Engineer: How does a small helical binder grip a site where nonpolar side chains lie among charged ones, on helices bordered by a proline-containing loop? The target is an RNA polymerase sigma factor 70 region 4 type 2 domain-containing protein from Periweissella.

The target sequence, possibly a single domain, is: MELKKINERATEERVRRFFKNDFKRWMLLSGTSLADLQSPSINDMPSSPSYGNSNEDKITINIDAKVVVAEVVRVVNSLETRQRKTITLHHLQGRDLTEVSEAIQRTNRQCHRILNKAYLAFAYGYQIESLLVYSDVAAV

The starting 68-residue minibinder is: SREEERREMRRLMGEINGYVDLLIKSGDEAALELIVELMFRVRKEGTIEAAREALRELARAYRRLARQ

The two are predicted to dock like this:
């Protein structure tokens, strides 16, 4: 039996591109804003949702995108505290890495290491599609 | 009929979309997990019954949060 090995560097890069490109697109399709994710609230919740004037295609795309957003938030919230804070500030709140490093009281180099570990941990938790990249095991 | 089933599915997905939106904005971790689980089930099965069950569970989850 041959065990597949995770290519950690490639996995980290795939997750980074997912957040930079795919997640932003899913946010747009979902109609969810960064502000919605920064300040969750259950205050003044209506007894039932109100319907907008959405056509069928928009509803389907909205639901699919919202499932991705829900899964991203769930996985990020499950991360180790510093990893969660770093990925949240950078990708969910739009802070550049200099601002993030200051907020977590780390050097820029340490912040990049924490972020890469957060990417790898995210890939292990994310279930909608596999973001894990495997190495060929032909290496001697 | 197939046309009636398509109309019913559209109606159910519209209601589901509304509850999903409210549950995401609630920030509740159990609700986020439920959204993912139920929508995977609806997509896998693709039936009116799966969508109705998902709607019931999402609505129940929302009502629980609204009572807090």
């Amino acid at each position: 039996m041959e065990l597949k090995k995770i290519n950690e560097r490639a996995t980290e890069e795939r997750v980074r591109r997912f957040f930079k490109n795919d997640f932003k697109r899913w946010m747009l399709l979902s109609g969810t804003s960064l502000a919605d994710l920064q300040s969750p609230s259950i205050n003044d919740m209506p007894s039932s949702p109100s319907y907008g004037n959405s056509n069928e295609d928009k509803i389907t795309i909205n639901i699919d995108a919202k499932v991705v957003v829900a899964e991203v938030v769930r996985v990020v919230n499950s991360l180790e505290t510093r990893q969660r804070k770093t990925i949240t500030l950078h990708h969910l709140q739009g802070r550049d890495l200099t601002e993030v490093s200051e907020a977590i009281q780390r050097t820029n180099r340490q912040c990049h290491r924490i972020l890469n570990k957060a990417y790898l941990a995210f890939a292990y938790g994310y279930q909608i599609e596999s973001l894990l990249v495997y190495s060929d095991v032909a290496a001697v | 009929s197939r046309e009636e089933e398509r109309r019913e599915m559209r109606r159910l997905m519209g209601e589901i979309n509304g509850y999903v939106d409210l549950l995401i904005k609630s920030g509740d971790e159990a609700a986020l997990e439920l959204i993912v689980e139920l929508m995977f089930r609806v997509r896998k099965e693709g039936t009116i019954e799966a969508a109705r069950e998902a709607l019931r569970e999402l609505a129940r989850a929302y009502r629980r949060l609204a009572r807090q």

Analyst: It has to cover the nonpolar surface while giving nearby charges suitable partners. All structures and binding effects here are computed estimates, plausible but not measured.

Engineer: What is the expected effect of L22F, in binder helix 1?

Analyst: It is expected to diminish binding. Leu22 rests against the target's Pro46 and Pro49, whereas phenylalanine meets Met45 instead. Binder Tyr62 also loses its hydrogen bond to the Pro46 backbone, so the larger ring may disturb the fit of this loop.

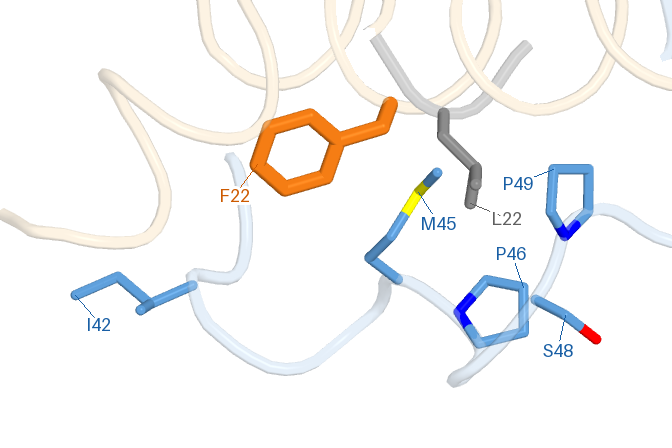
L22F near target Met45, Pro46 and Pro49, with the old side chain gray, the new one orange and target residues blue. These views use one predicted model apiece and draw its polar contacts as dashes; the discussion ignores those that don't recur across predictions.

Engineer: Could M39V, in helix 2, weaken the interaction?

Analyst: Yes, it is predicted to. Methionine touches target Val67, and valine touches both Ile63 and Val67, so the contacts don't explain the loss. Valine's lower preference for helices may contribute.

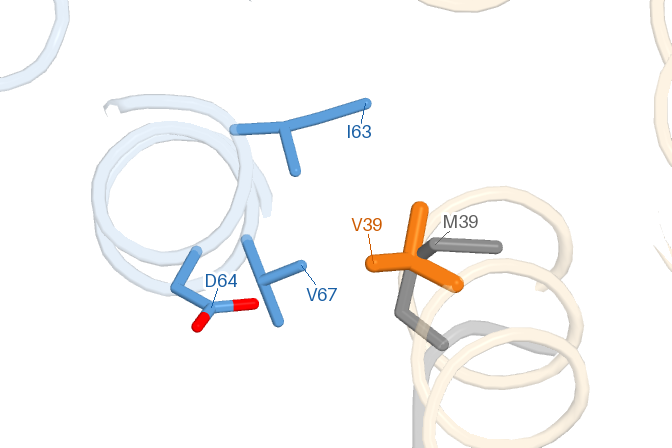
M39V beside target Ile63, Asp64 and Val67.

Engineer: Do M13Q, E15L, N17D and M39F together leave the design better or worse?

Analyst: Far worse in the prediction, with no reliable placement of the binder. Originally, Met13 and Asn17 touch target Ile63, Asn17 hydrogen-bonds to Lys66, and Met39 meets Val67, while Glu15 has no steady partner. Added polarity near Ile63 or crowding at Val67 could be responsible, but no substitution is isolated.

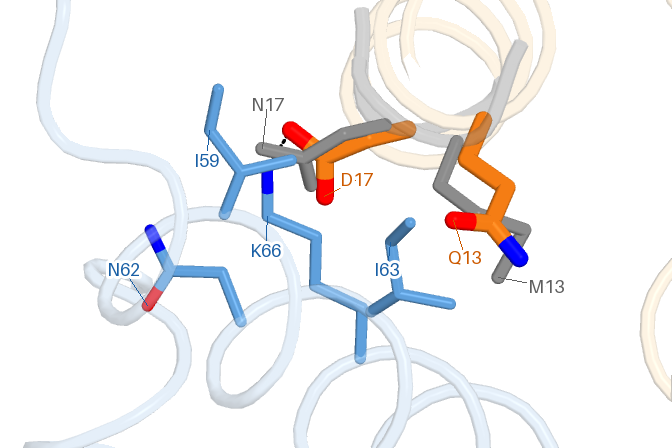
N17D and M13Q near target Ile59, Asn62, Ile63 and Lys66.

Engineer: What should Y62F, in helix 3, do to binding?

Analyst: It is expected to reduce it. Tyrosine lies against target Met45 and Pro46 and hydrogen-bonds to the Pro46 backbone. Phenylalanine touches Met45 and Ser47 but has no hydroxyl to make that bond, which probably accounts for the loss.

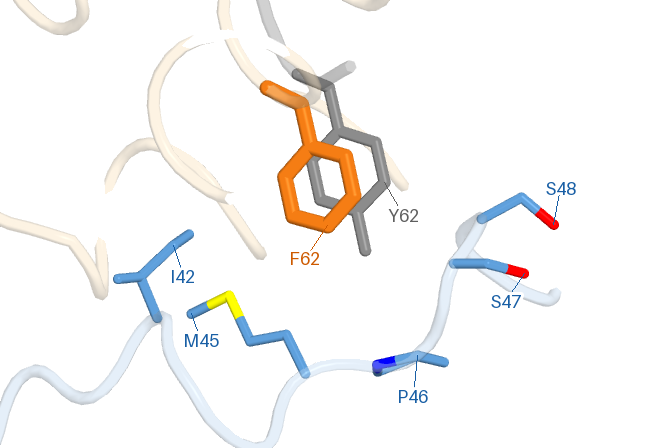
Y62F beside target Met45, Pro46 and Ser47.

Engineer: Could D21L, in helix 1, loosen the complex?

Analyst: Yes, predicted binding is weaker. Aspartate forms a salt bridge with target Lys66, while leucine touches the lysine without balancing its charge. Binder Val36 also loses contact with target Ala70, and either loss may matter.

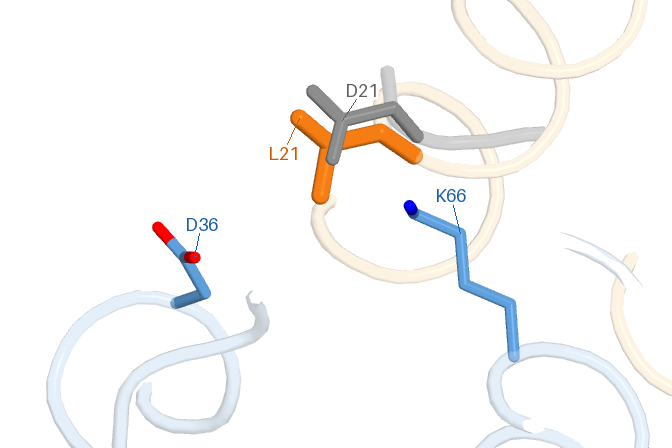
D21L with target Asp36 and Lys66.

Engineer: Is K25H, in helix 1, better or worse than the best design so far?

Analyst: Worse, as modelled. Both side chains touch target Asp36, and binder Val36 even gains contact with target Val67. The contacts offer no clear cause, though a mostly neutral histidine may suit the acidic neighbor less than lysine does.

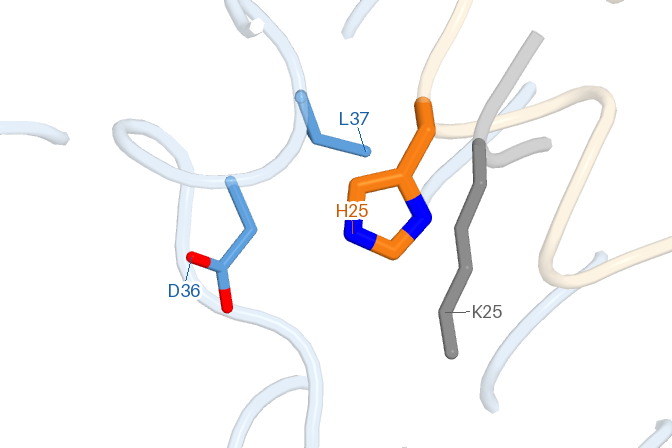
K25H near target Asp36 and Leu37.

Engineer: What is expected from combining R10S, E15M, S26H and A66L?

Analyst: Lower predicted affinity. On the target loop, the new Met15 reaches Tyr51, His26 hydrogen-bonds to the Ser41 backbone and touches Met45, and Leu66 meets Met45 and Ser47. The old residues make at most glancing contact there. However, Ser10 cannot keep arginine's salt bridge with target Glu56. That loss may outweigh the gains, though the effects cannot be separated.

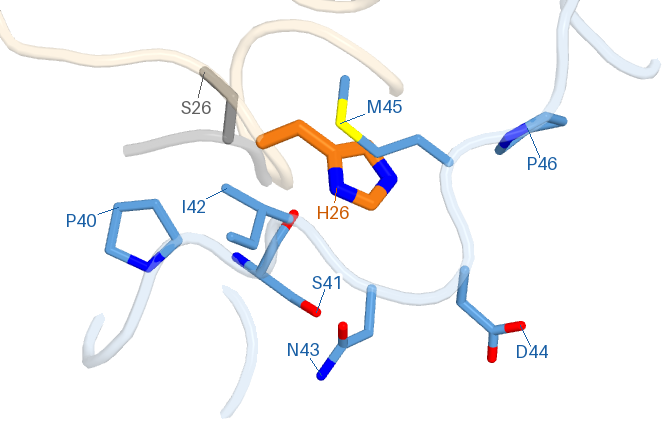
S26H beside the target loop from Pro40 to Pro46.

Engineer: Could N17Y, D21Q, I24W and F40V together weaken binding?

Analyst: Yes, greatly, according to the prediction, which leaves the bound arrangement uncertain. The original Asn17, Asp21 and Ile24 all contact target Lys66, and Phe40 covers target Ile128. Adding large rings and removing a charge around that lysine may spoil the fit, and valine may fall short of Ile128.

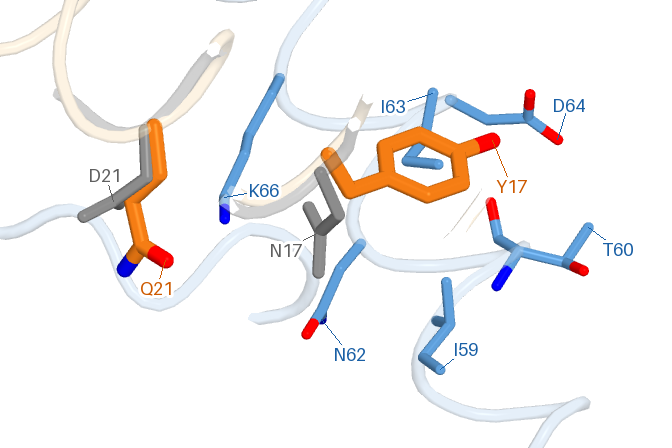
N17Y and D21Q, overlaid on the earlier design's pose, near target Asn62, Ile63 and Lys66.

Engineer: Does E15K, in helix 1, come out ahead of the best design so far or behind it?

Analyst: Neither; computed binding is about equal. Lysine reaches target Tyr51 where glutamate has no steady contact, but this apparently adds little. The substitution is not kept.

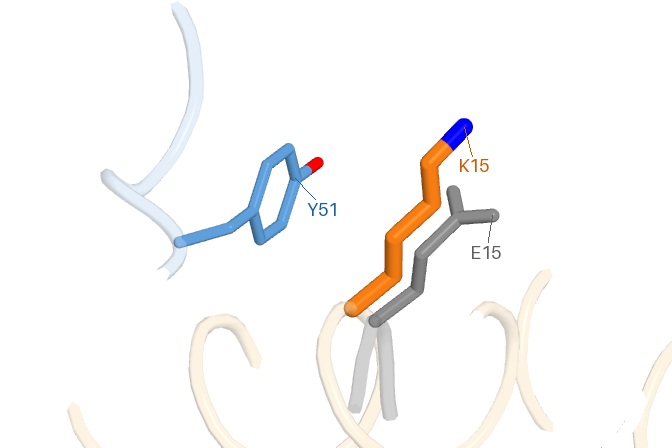
E15K beside target Tyr51.

Engineer: What is the expected effect of D21S, S26R, L32A and I35Y?

Analyst: A large drop in predicted binding, with no dependable pose. In helix 2, Leu32 covers target Ala70, Val73 and Arg74, and Ile35 also meets Ala70. Alanine could leave a gap there while tyrosine crowds the surface. The set also removes Asp21's charge beside target Lys66 and puts a long arginine by the loop, so the cause remains open.

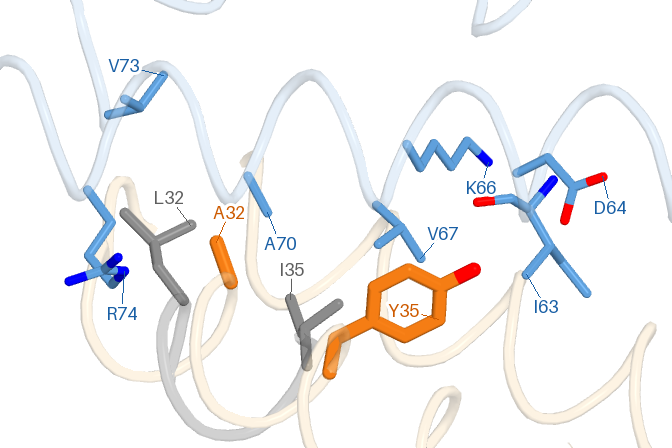
I35Y and L32A, overlaid on the earlier design's pose, near target Val67, Ala70, Val73 and Arg74.

Engineer: Might E15K, I16F, L32E and R43F weaken the interaction?

Analyst: Yes, the predicted loss is large, and no trustworthy complex emerges. Glu32 brings charge to the patch leucine covers, and Phe43 cannot replace arginine's salt bridge with target Asp64. Ile16 has no steady target contact, but enlarging it might disturb the binder's fold. E15K alone changes little, so suspicion falls on the others.

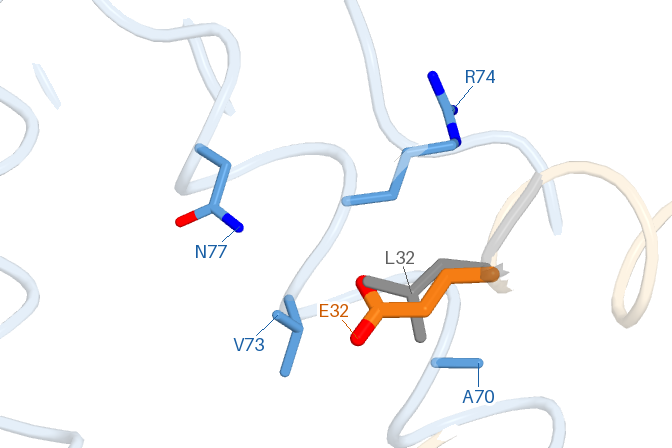
L32E, overlaid on the earlier design's pose, near target Ala70, Val73, Arg74 and Asn77.

Engineer: Tell me whether E33D, in helix 2, comes out better or worse.

Analyst: Worse, by prediction. Glutamate lies against target Arg74, and the shorter aspartate keeps that contact and adds a salt bridge. The contacts don't explain this result. The starting sequence remains the best design so far.

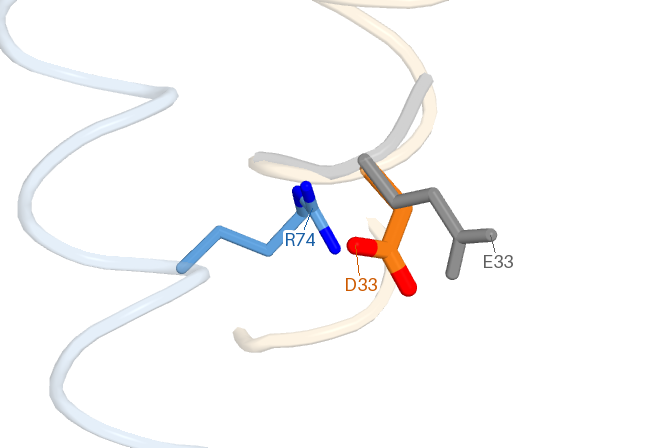
E33D beside target Arg74.

Engineer: What effect should V20M, in helix 1, have?

Analyst: It is expected to enhance binding greatly. Valine touches only target Lys66, while methionine also reaches Ile63. The longer, flexible side chain probably fills nonpolar space along the target helix, enough to outweigh losing binder Asp21's salt bridge to Lys66 and binder Ile24's contact with Ala70. V20M is carried forward.

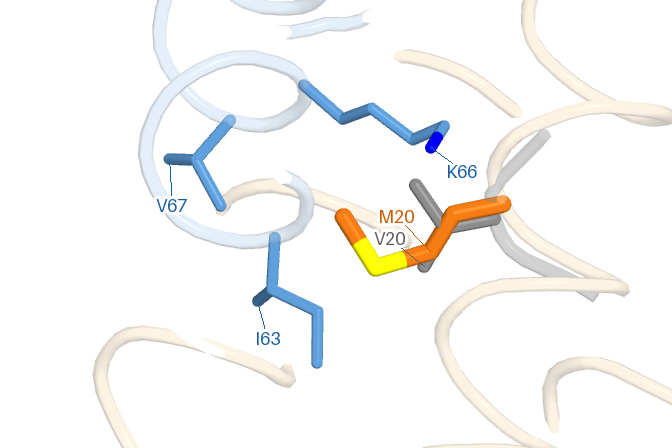
V20M near target Ile63, Lys66 and Val67.

Engineer: Could adding N17S, in the same helix, weaken that design?

Analyst: Unlikely; predicted binding stays similar. Serine keeps asparagine's contact with target Ile63 and hydrogen bond to Lys66, and adds a hydrogen bond to Asn62. The binder's Asp21 bridge and Ile24 contact return, while its Val36 leaves target Ala70. With no net gain, V20M alone remains the best design so far.

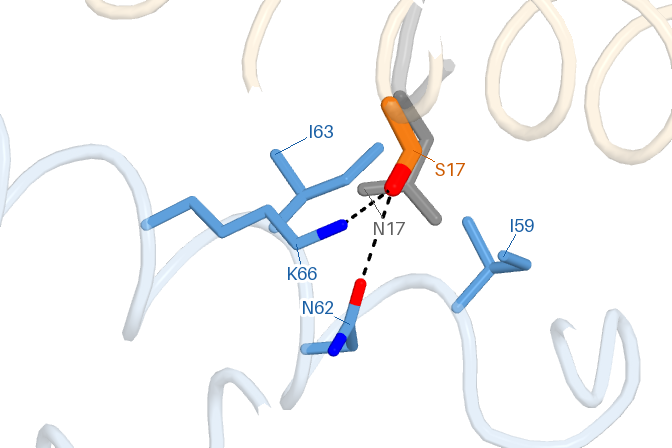
N17S near target Asn62, Ile63 and Lys66.

Engineer: Do M13L, N17S, G18P and K25R leave it better or worse?

Analyst: Better in the prediction, and all are carried forward. Arg25 keeps lysine's contact with target Asp36 and gains a salt bridge to Asp44, though a backbone hydrogen bond with Ser41 goes. Pro18 settles against target Pro49, which glycine only grazes. Position 13 shifts from target Ile63 to Ile59, and Ser17 retains the bond to Lys66.

Elsewhere, binder Arg6 pairs with target Glu56, and the Asp21 bridge and Ile24 contact return. Binder Tyr19 and Leu22 leave Pro49, and Tyr62 leaves Met45. No single substitution can take the credit.

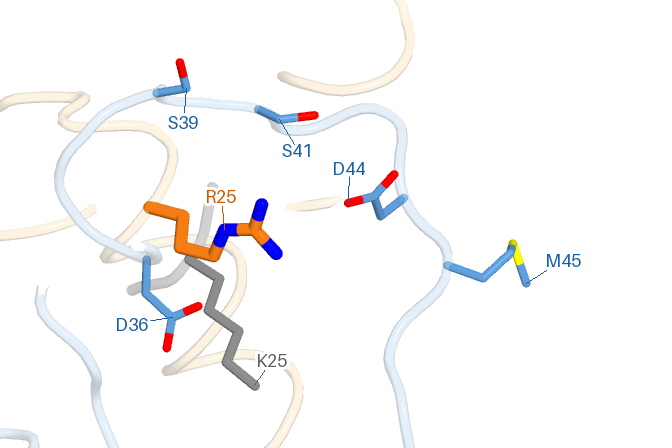
K25R near target Asp36, Ser41 and Asp44.

Engineer: What is the expected effect of adding Y19F, I35G, V36R and Y62F?

Analyst: Binding is expected to fall sharply, and the binder's position becomes uncertain. Beforehand, Ile35 covers target Ala70, Val36 meets Val67 and Glu71, and Tyr62 touches Ile42, while Tyr19 has no steady partner. Glycine removes packing and can destabilize a helix, and arginine may be too bulky here, so disruption of helix 2 is plausible but unproven.

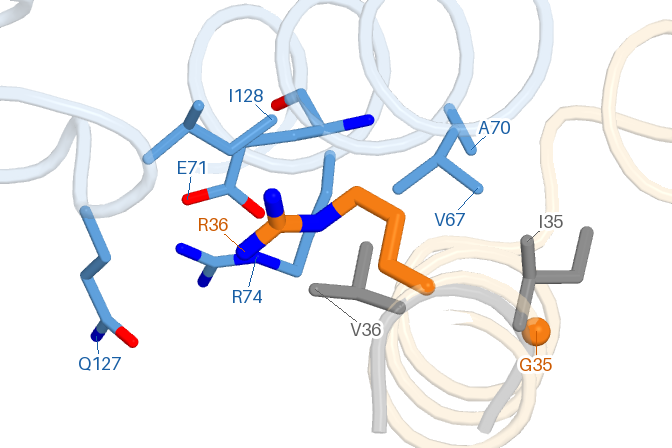
V36R and I35G, overlaid on the earlier design's pose, near target Val67, Ala70, Glu71 and Ile128.

Engineer: Which design is best overall?

Analyst: The one carrying M13L, N17S, G18P, V20M and K25R. It is predicted to bind far better than the start, with a confidently modelled interface.

Its sequence is: SREEERREMRRLLGEISPYMDLLIRSGDEAALELIVELMFRVRKEGTIEAAREALRELARAYRRLARQ

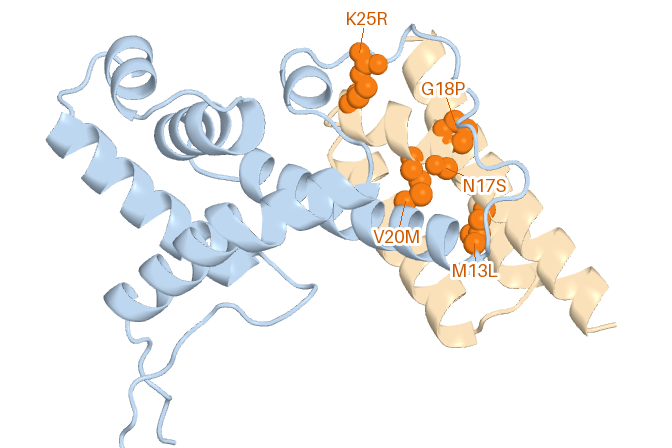
The final complex, with the target pale blue, the binder pale orange and side chains that differ from the start as orange spheres.

Engineer: What does this target want from a binder?

Analyst: The predictions favor nonpolar coverage of the target helix from Ile59 to Val73. The clearest gain comes from a long, flexible side chain at binder position 20, where methionine ends up against target Ile63, Lys66 and Val67. Binder Leu13, Ile24, Leu32, Ile35, Val36 and Met39 extend that surface, and Phe40 covers target Ile128, though most of these are varied only in combinations.

Around it, they favor complementary charges: binder Asp21 with target Lys66, and binder Arg6, Arg25 and Arg43 with target Glu56, Asp44 and Asp64, respectively. Binder position 17 suits a small, neutral hydrogen-bonding residue. Along the target loop, the favored binder has Pro18, Leu22 and Tyr62.

They disfavor phenylalanine at binder position 22 or 62, leucine at 21, histidine at 25, aspartate at 33 and valine at 39, as well as combinations that sharply change size or charge on the nonpolar face. An added contact, even a salt bridge, does not by itself mean better predicted binding.